Student: How does a binder cover a patch of aromatic and aliphatic side chains, many of them on loops, while also satisfying the polar groups among them? That is the problem posed by this site on zinc finger BED domain-containing protein 5 from Trichinella.

The target sequence, possibly a single domain, is: MASADAKKKCRQYSQEYLKFGFIPSFSNETMPMCLLCQKVFTNDAMKPSKMKDHLERVHPDKKNKDVDAWYC

The starting minibinder is: SRAERILASEIERLKRVVTEVSSEDERWRLMREIAESIRSRFSEREMKRIAREASPSMRQIIHIFILLIRLILPPPQ

This is the structural model for those sequences.
């Protein structure tokens, strides 16, 4: 249950951010940046649920763009 | 490759916009211009094909541009 899954989780975690319109920030790849407002989040507890909440509260007109279908 | 050089140049332009442009409206305008430039040069299918054979860093660049295009630009007509 195993270290290989940990590596896979790191890459999937990065792609998980993309579903909500977040990318690794250019200044520090461990801090996600919302692509819509370019806000960098420095909280290590930034989770997919918080990213979804940000999108729905701050960018409600953008929340259903076709981002879910784009990742390979 | 030429496609990868174009994509690398455009990601550097995007980095500059995000880090140096303080006006939110101007950032949106410039980011839209970058997204339009990429979409005019590459289809999403072409970008996905390039990403499969690309280095991890180039693959990430391509994923960022696909996301940018989908979030910022209207759907193609």
């Amino acid at each position: 249950m195993a270290s290989a899954d940990a590596k896979k989780k790191c890459r999937q975690y990065s792609q998980e951010y993309l579903k909500f319109g977040f990318i690794p920030s250019f200044s520090n790849e461990t801090m996600p940046m919302c692509l819509l407002c370019q806000k960098v989040f420095t909280n290590d507890a930034m989770k997919p649920s918080k990213m979804k909440d940000h999108l729905e509260r701050v960018h409600p007109d953008k929340k259903n763009k076709d981002v879910d279908a784009w990742y390979c | 490759s030429r496609a990868e050089r174009i994509l690398a140049s455009e990601i550097e332009r995007l980095k500059r916009v995000v880090t140096e442009v303080s006006s939110e409206d101007e950032r949106w305008r410039l980011m839209r211009e970058i997204a339009e430039s990429i979409r005019s040069r590459f289809s999403e299918r072409e970008m996905k094909r390039i990403a499969r054979e690309a280095s991890p860093s180039m693959r990430q660049i391509i994923h960022i541009f696909i996301l940018l295009i989908r979030l910022i630009l209207p759907p193609p007509q």

Tutor: We can compare candidates to see. All structures and binding effects here are computed, not measured.

Student: Binder I66 rests on target W70, and binder L73 grazes target K65. How does predicted affinity respond to I66K with L73M?

Tutor: It falls, and no reliable pose emerges. Lysine may cover the tryptophan less well than isoleucine, though neither change is isolated.

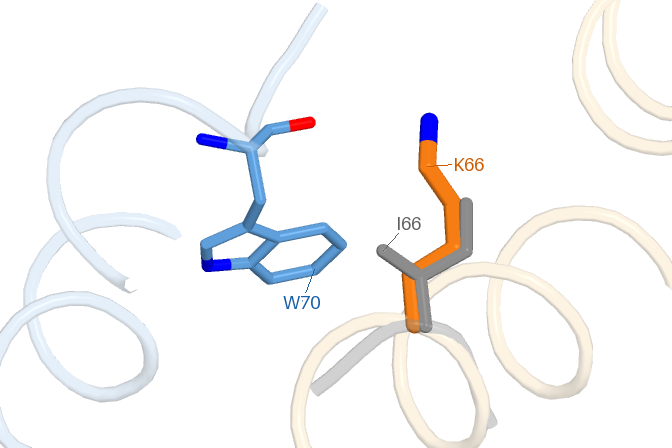
I66K overlaid on the earlier pose near target W70, with the old side chain gray, the new one orange and target residues blue. Here and below, any dashes link polar atoms that lie close in one sampled model; the text counts only contacts that most of the models share.

Student: What do I64F and L67V mean for binding? Binder I64 touches target I23, and L67 nestles among target L18, G21, L35, V67 and W70.

Tutor: Greatly reduced predicted binding, with the pose uncertain. Valine may underfill that hollow and suit the helix poorly, or phenylalanine may crowd its neighbours.

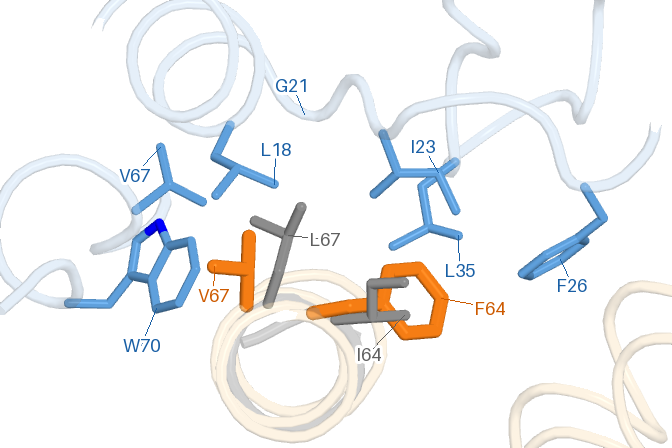
L67V and I64F overlaid on the earlier pose, near target I23, L35 and W70.

Student: Binder V18 meets target F26, M33 and Q38, while P56 has no steady partner. With only V18Y and P56E, would binding stay the same?

Tutor: No, it is predicted to drop sharply. There is no dependable pose, but tyrosine may be too large for valine's space.

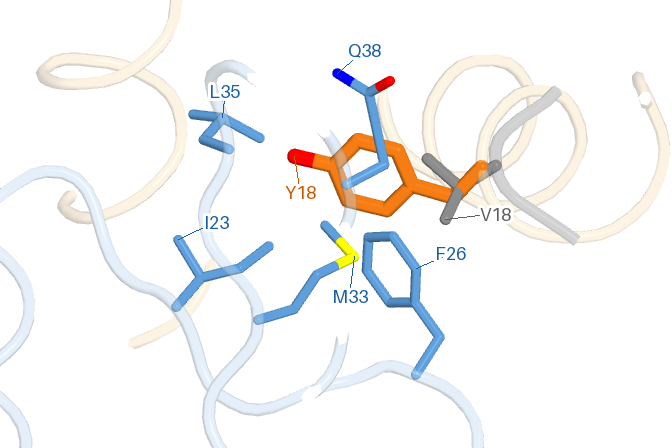
V18Y overlaid on the earlier pose, near target F26, M33 and Q38.

Student: Binder K48 brushes target W70, and L67 occupies that hollow. How does K48R with L67M stack up against the running best?

Tutor: Behind it in predicted binding, with placement unresolved. Methionine is also hydrophobic, so leucine's shape may matter, though arginine could contribute.

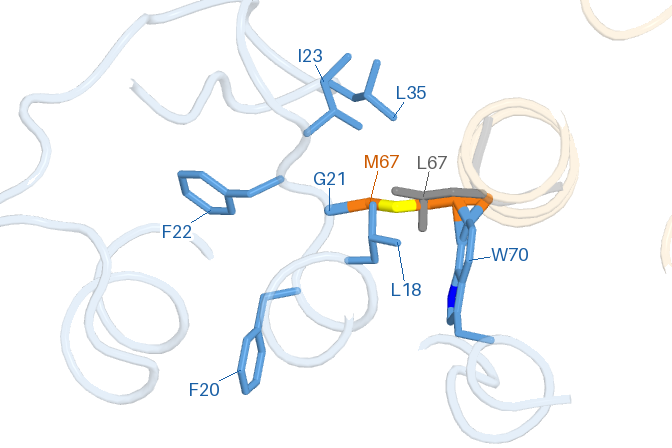
L67M with target L18, G21, L35 and W70.

Student: What happens with K15F and R27N? Binder K15 lies against target F26, and R27 hydrogen-bonds to target Q38.

Tutor: Predicted binding goes far down, leaving no trustworthy pose. Asparagine may be too short to reach Q38, and phenylalanine may fit poorly where lysine bends.

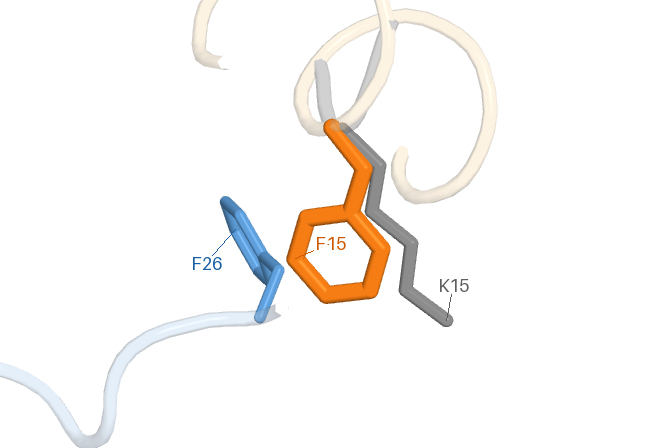
K15F overlaid on the earlier pose beside target F26.

Student: In the binder's fourth helix, S57 lacks a steady contact and H63 touches target W70. Describe predicted affinity after S57R and H63N.

Tutor: It rises greatly, making this the running best. N63 fits against target L18, W70, Y71 and C72 and hydrogen-bonds to the C72 backbone. Binder A51 also reaches C72, and Q60 gains target P24 and a hydrogen bond to Q15, while binder M31 leaves target Q38. The compact amide may allow closer seating. R57 has no steady partner here, but could share the credit.

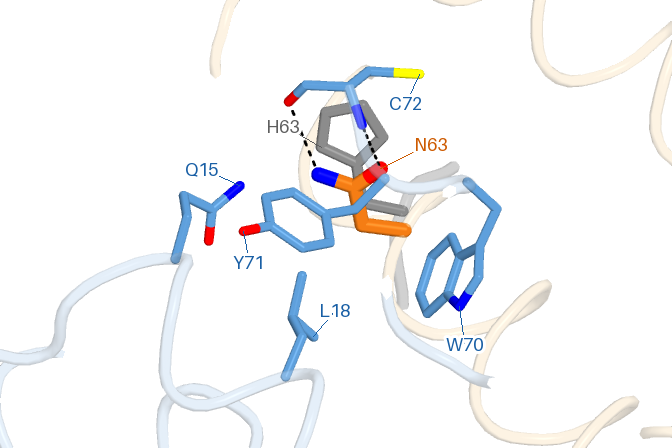
H63N with target L18, W70, Y71 and C72.

Student: Summarise the effect of W28M with Q60M. Binder W28 leans on target L36, and Q60 has those Q15 and P24 contacts.

Tutor: Enhanced predicted binding, so both carry forward. M28 only skims L36, M60 keeps P24 without the hydrogen bond, and binder K48 gains target C72. Methionine may suit proline's nonpolar ring, but the contacts don't clearly explain the gain.

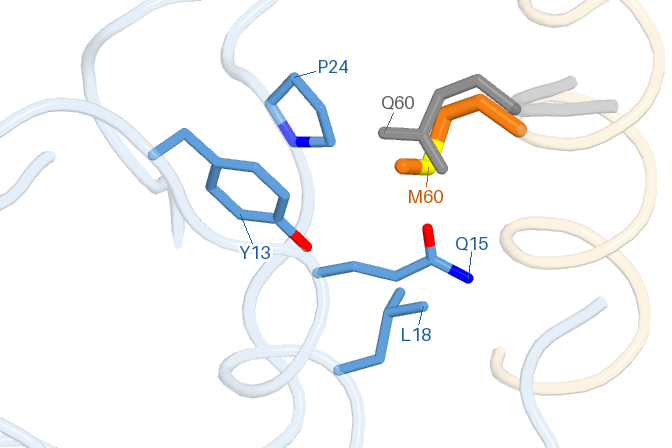
Q60M with target Q15, L18 and P24.

Student: Binder R27 bonds to target Q38, and L67 touches target G21, L35, V67 and W70. Would R27S with L67H leave binding unchanged?

Tutor: No, modelled binding decreases steeply. The binder sits differently, with S27 disengaged and H67 on target I23 and F26. A polar ring probably suits leucine's hollow badly, and losing arginine's bond may add to the cost.

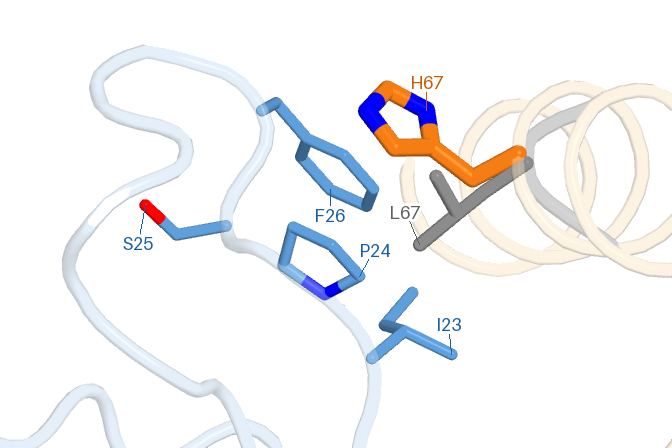
L67H near target I23 and F26, with the old binder overlaid on the new pose.

Student: How does N63D with I64V compare? Binder N63 bonds to the target's C72 backbone, and I64 touches target I23.

Tutor: Far behind the running best in the predictions. V64 keeps I23, and D63 makes a backbone hydrogen bond with target Y71, but loses target W70 and C72. Binder K48 and A51 lose C72 too. Aspartate's side chain brings charge and cannot donate a hydrogen bond, which may unsettle this corner.

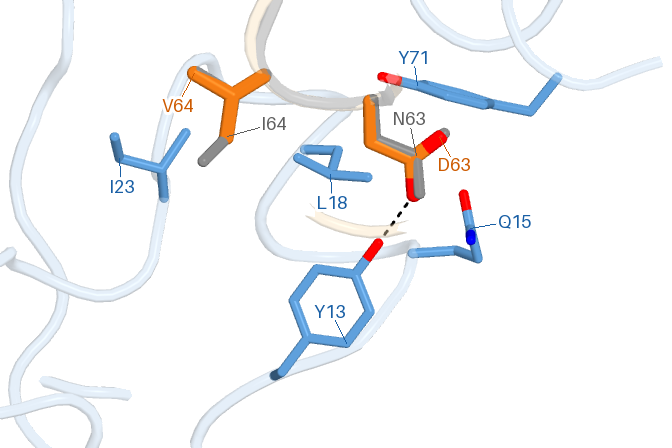
N63D and I64V near target L18, I23 and Y71, with the old binder overlaid on the new pose.

Student: Binder K15 and V18 both touch target F26. What happens with K15V and V18Y?

Tutor: Expected binding goes far down. In a different pose, V15 meets target L36 and W70, while Y18 touches target F20, G21 and L36 and bonds to the target's L18 backbone. Again, tyrosine may not fit the original site.

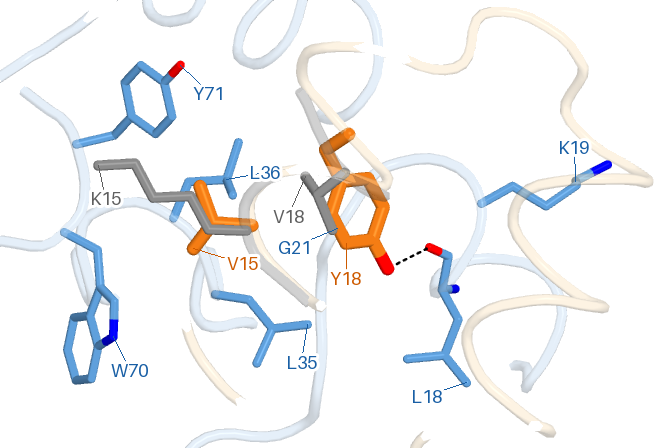
V18Y and K15V near target L18, L36 and W70, with the old binder overlaid on the new pose.

Student: How does predicted affinity move with K15R and N63D, where the old residues contact target F26 and the C72 corner respectively?

Tutor: It falls heavily. R15 retains F26, but D63 keeps only target L18, and binder K48 and A51 again lose C72. Aspartate is common to both candidates that shed these contacts, so it is the likelier cause.

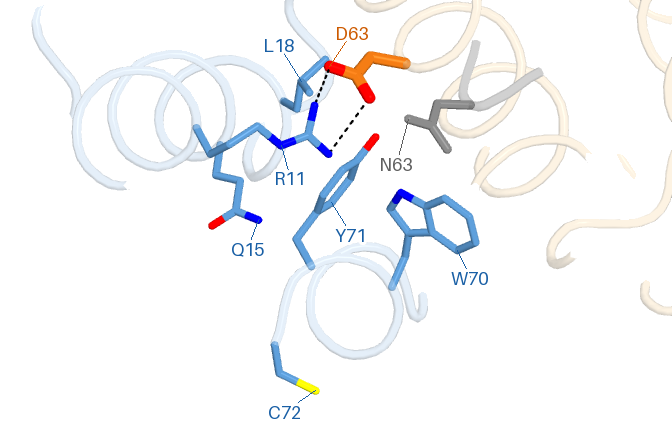
N63D with target L18, W70, Y71 and C72.

Student: Binder M60 rests on target P24, and N63 holds that same corner. What is the consequence of M60Q with N63Y?

Tutor: Essentially unaltered predicted binding, and the running best stays. Q60 regains its bond to target Q15, while Y63 covers target L18 and W70 but loses Y71 and C72. Aromatic packing and the restored bond may offset the losses.

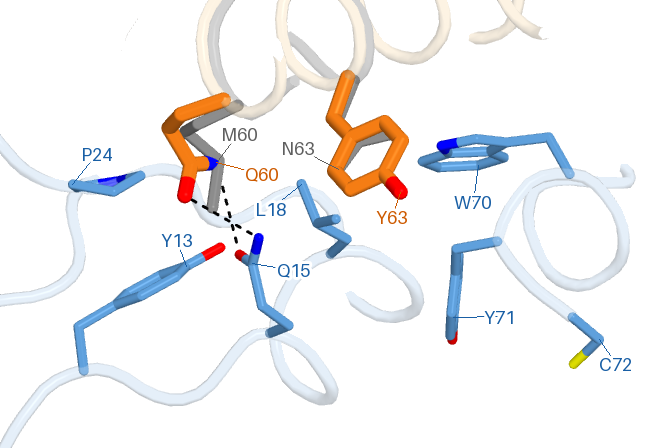
N63Y and M60Q with target Q15, L18, P24 and W70.

Student: Would binding hold with M60Y and L68H? The old binder residues touch target P24 and L35 respectively.

Tutor: No, it is predicted to decrease greatly. Both contacts persist, so they don't explain it. Burying polar histidine against leucine may be costly, as may tyrosine's bulk.

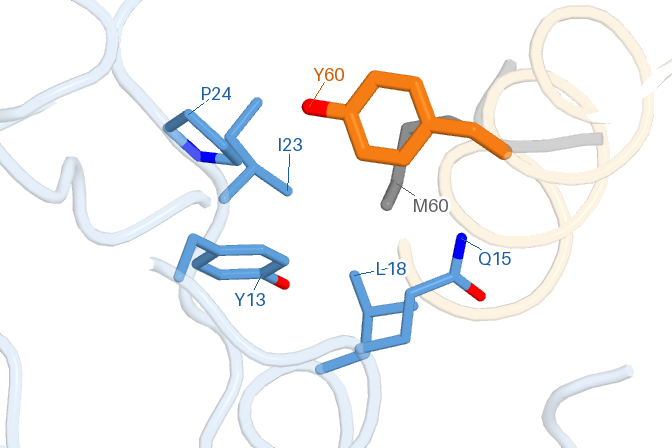
M60Y with target Y13, Q15 and P24.

Student: Binder L14 touches target F26, while R70 salt-bridges target D66, bonds to its backbone and lies on V67 and W70. Where does L14K with R70G stand?

Tutor: Far behind on predicted binding, without a convincing pose. Glycine removes arginine's side chain and may loosen the helix, while lysine brings charge to a nonpolar contact.

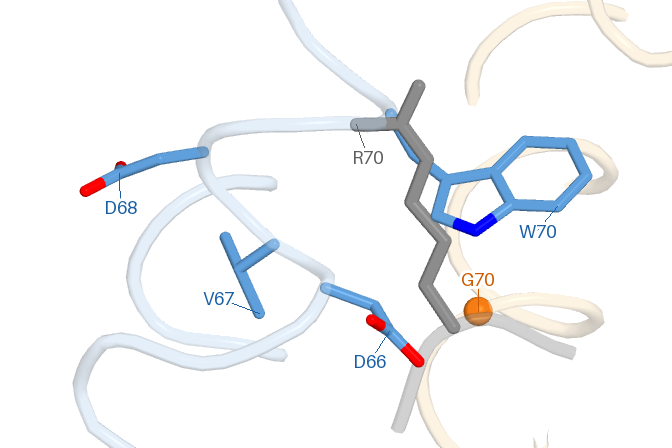
R70G with target D66, V67 and W70.

Student: What about R70P with L71H? Binder R70 holds target D66, and L71 touches target L36, K65 and V67, with a backbone hydrogen bond to K62.

Tutor: Computed binding drops a long way, and the pose is unclear. Proline probably disrupts the fourth helix, and histidine may replace leucine's packing poorly.

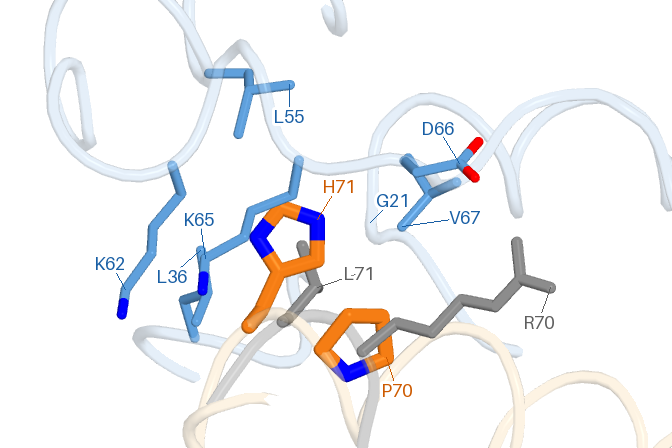
L71H and R70P overlaid on the earlier pose, near target L36, K62, D66 and V67.

Student: Binder R59 contacts target C72, and L68 contacts target L35. Describe predicted affinity with R59Y and L68H.

Tutor: It falls steeply, with no reliable placement. Both candidates carrying L68H fare badly, suggesting that L35 prefers a nonpolar partner, though neither isolates the change.

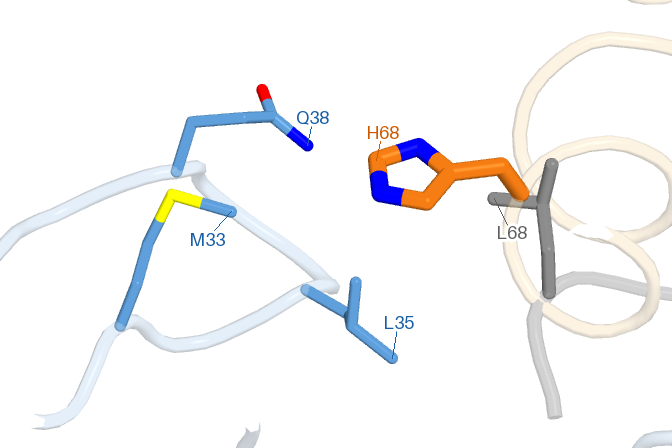
L68H with target M33, L35 and Q38.

Student: Sum up L14I with I72W. Binder L14 sits on target F26, and I72 lightly brushes target L36 and K62.

Tutor: Much reduced predicted binding. I14 keeps F26 and W72 presses on target L35 and L36, while binder N63 loses target Y71. The large ring may shift the helix, or isoleucine's branching may suit the first helix less well. Added contact need not help.

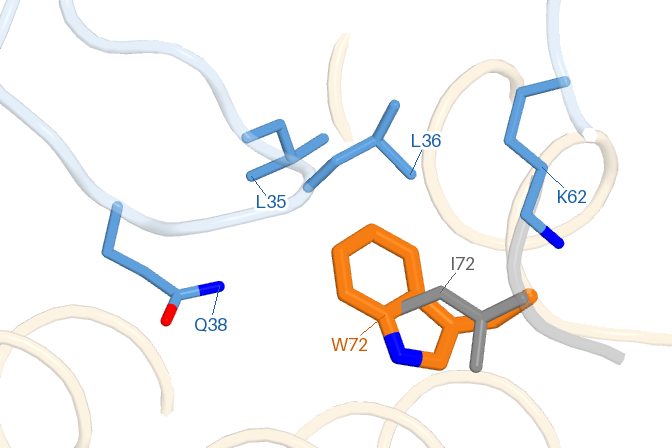
I72W with target L35, L36 and K62.

Student: Binder V18 meets target F26, M33 and Q38, and I72 has those same light contacts. Would V18L with I72M bind the same?

Tutor: No, binding is predicted to increase, and this becomes the running best. Binder L18 touches target F26 and Q38, and M72 grazes target L36. Binder E44 and K48 gain target W70, and I66 gains target Y71. Meanwhile binder I11 and L14 lose F26, and K48 loses target C72. The benefit may come from resettling toward W70 and Y71, through either change.

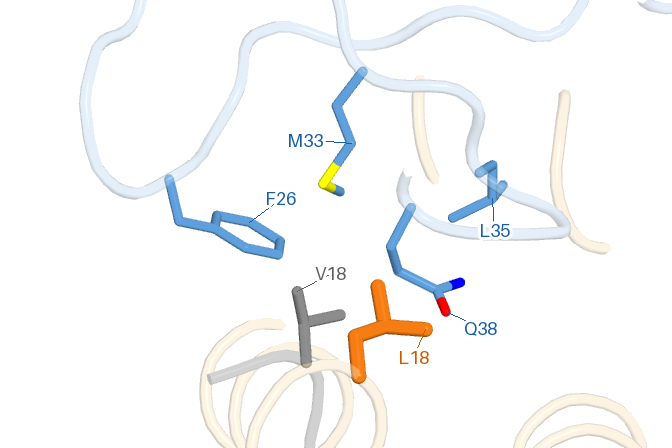
V18L with target F26, M33 and Q38.

Student: Binder E44 lies on target W70, and L73 just reaches target K65. How does E44L with L73E measure up?

Tutor: Behind the running best in predicted binding. L44 keeps W70, and E73 has no steady partner. Despite gains elsewhere, binder L67 and L71 both lose target V67, and that lost hydrophobic packing may be the cost.

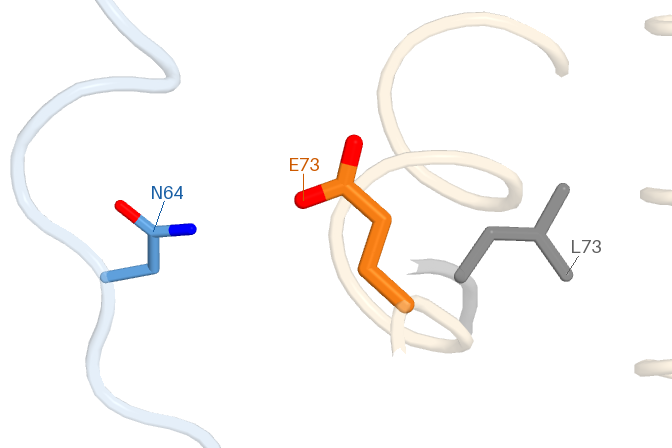
L73E with target N64.

Student: Which candidate is best overall, and what does this target want?

Tutor: The one carrying V18L, W28M, S57R, Q60M, H63N and I72M. Its predicted binding is far better than the start's, and its interface is confidently modelled.

Its sequence is: SRAERILASEIERLKRVLTEVSSEDERMRLMREIAESIRSRFSEREMKRIAREASPRMRMIINIFILLIRLMLPPPQ

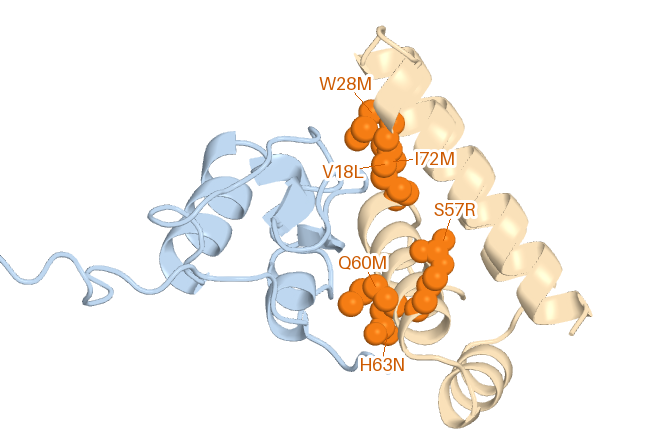
The final complex, with the target pale blue, the binder pale orange and side chains that differ from the start as orange spheres.

Tutor: The predictions favor an aliphatic face on the binder's fourth helix: I64 on target I23, I66 on target W70 and Y71, and L67, L68 and L71 around target L35. At binder position 63 they favor a neutral residue, with asparagine bonding to the target's C72 backbone and tyrosine tolerated alongside M60Q. Binder M60 covers target L18 and P24, while a medium aliphatic side chain at binder position 18 joins K15 on target F26.

Arginines supply polar contacts around this core: binder R27 to target Q38, R57 to target E29, and R70 to the target's W70 backbone. Because the changes come in pairs, single-residue lessons remain inferences. Still, the predictions favor avoiding aspartate at binder position 63, large rings at 18 and 72, helix breakers at 70, and polar replacements along the aliphatic face.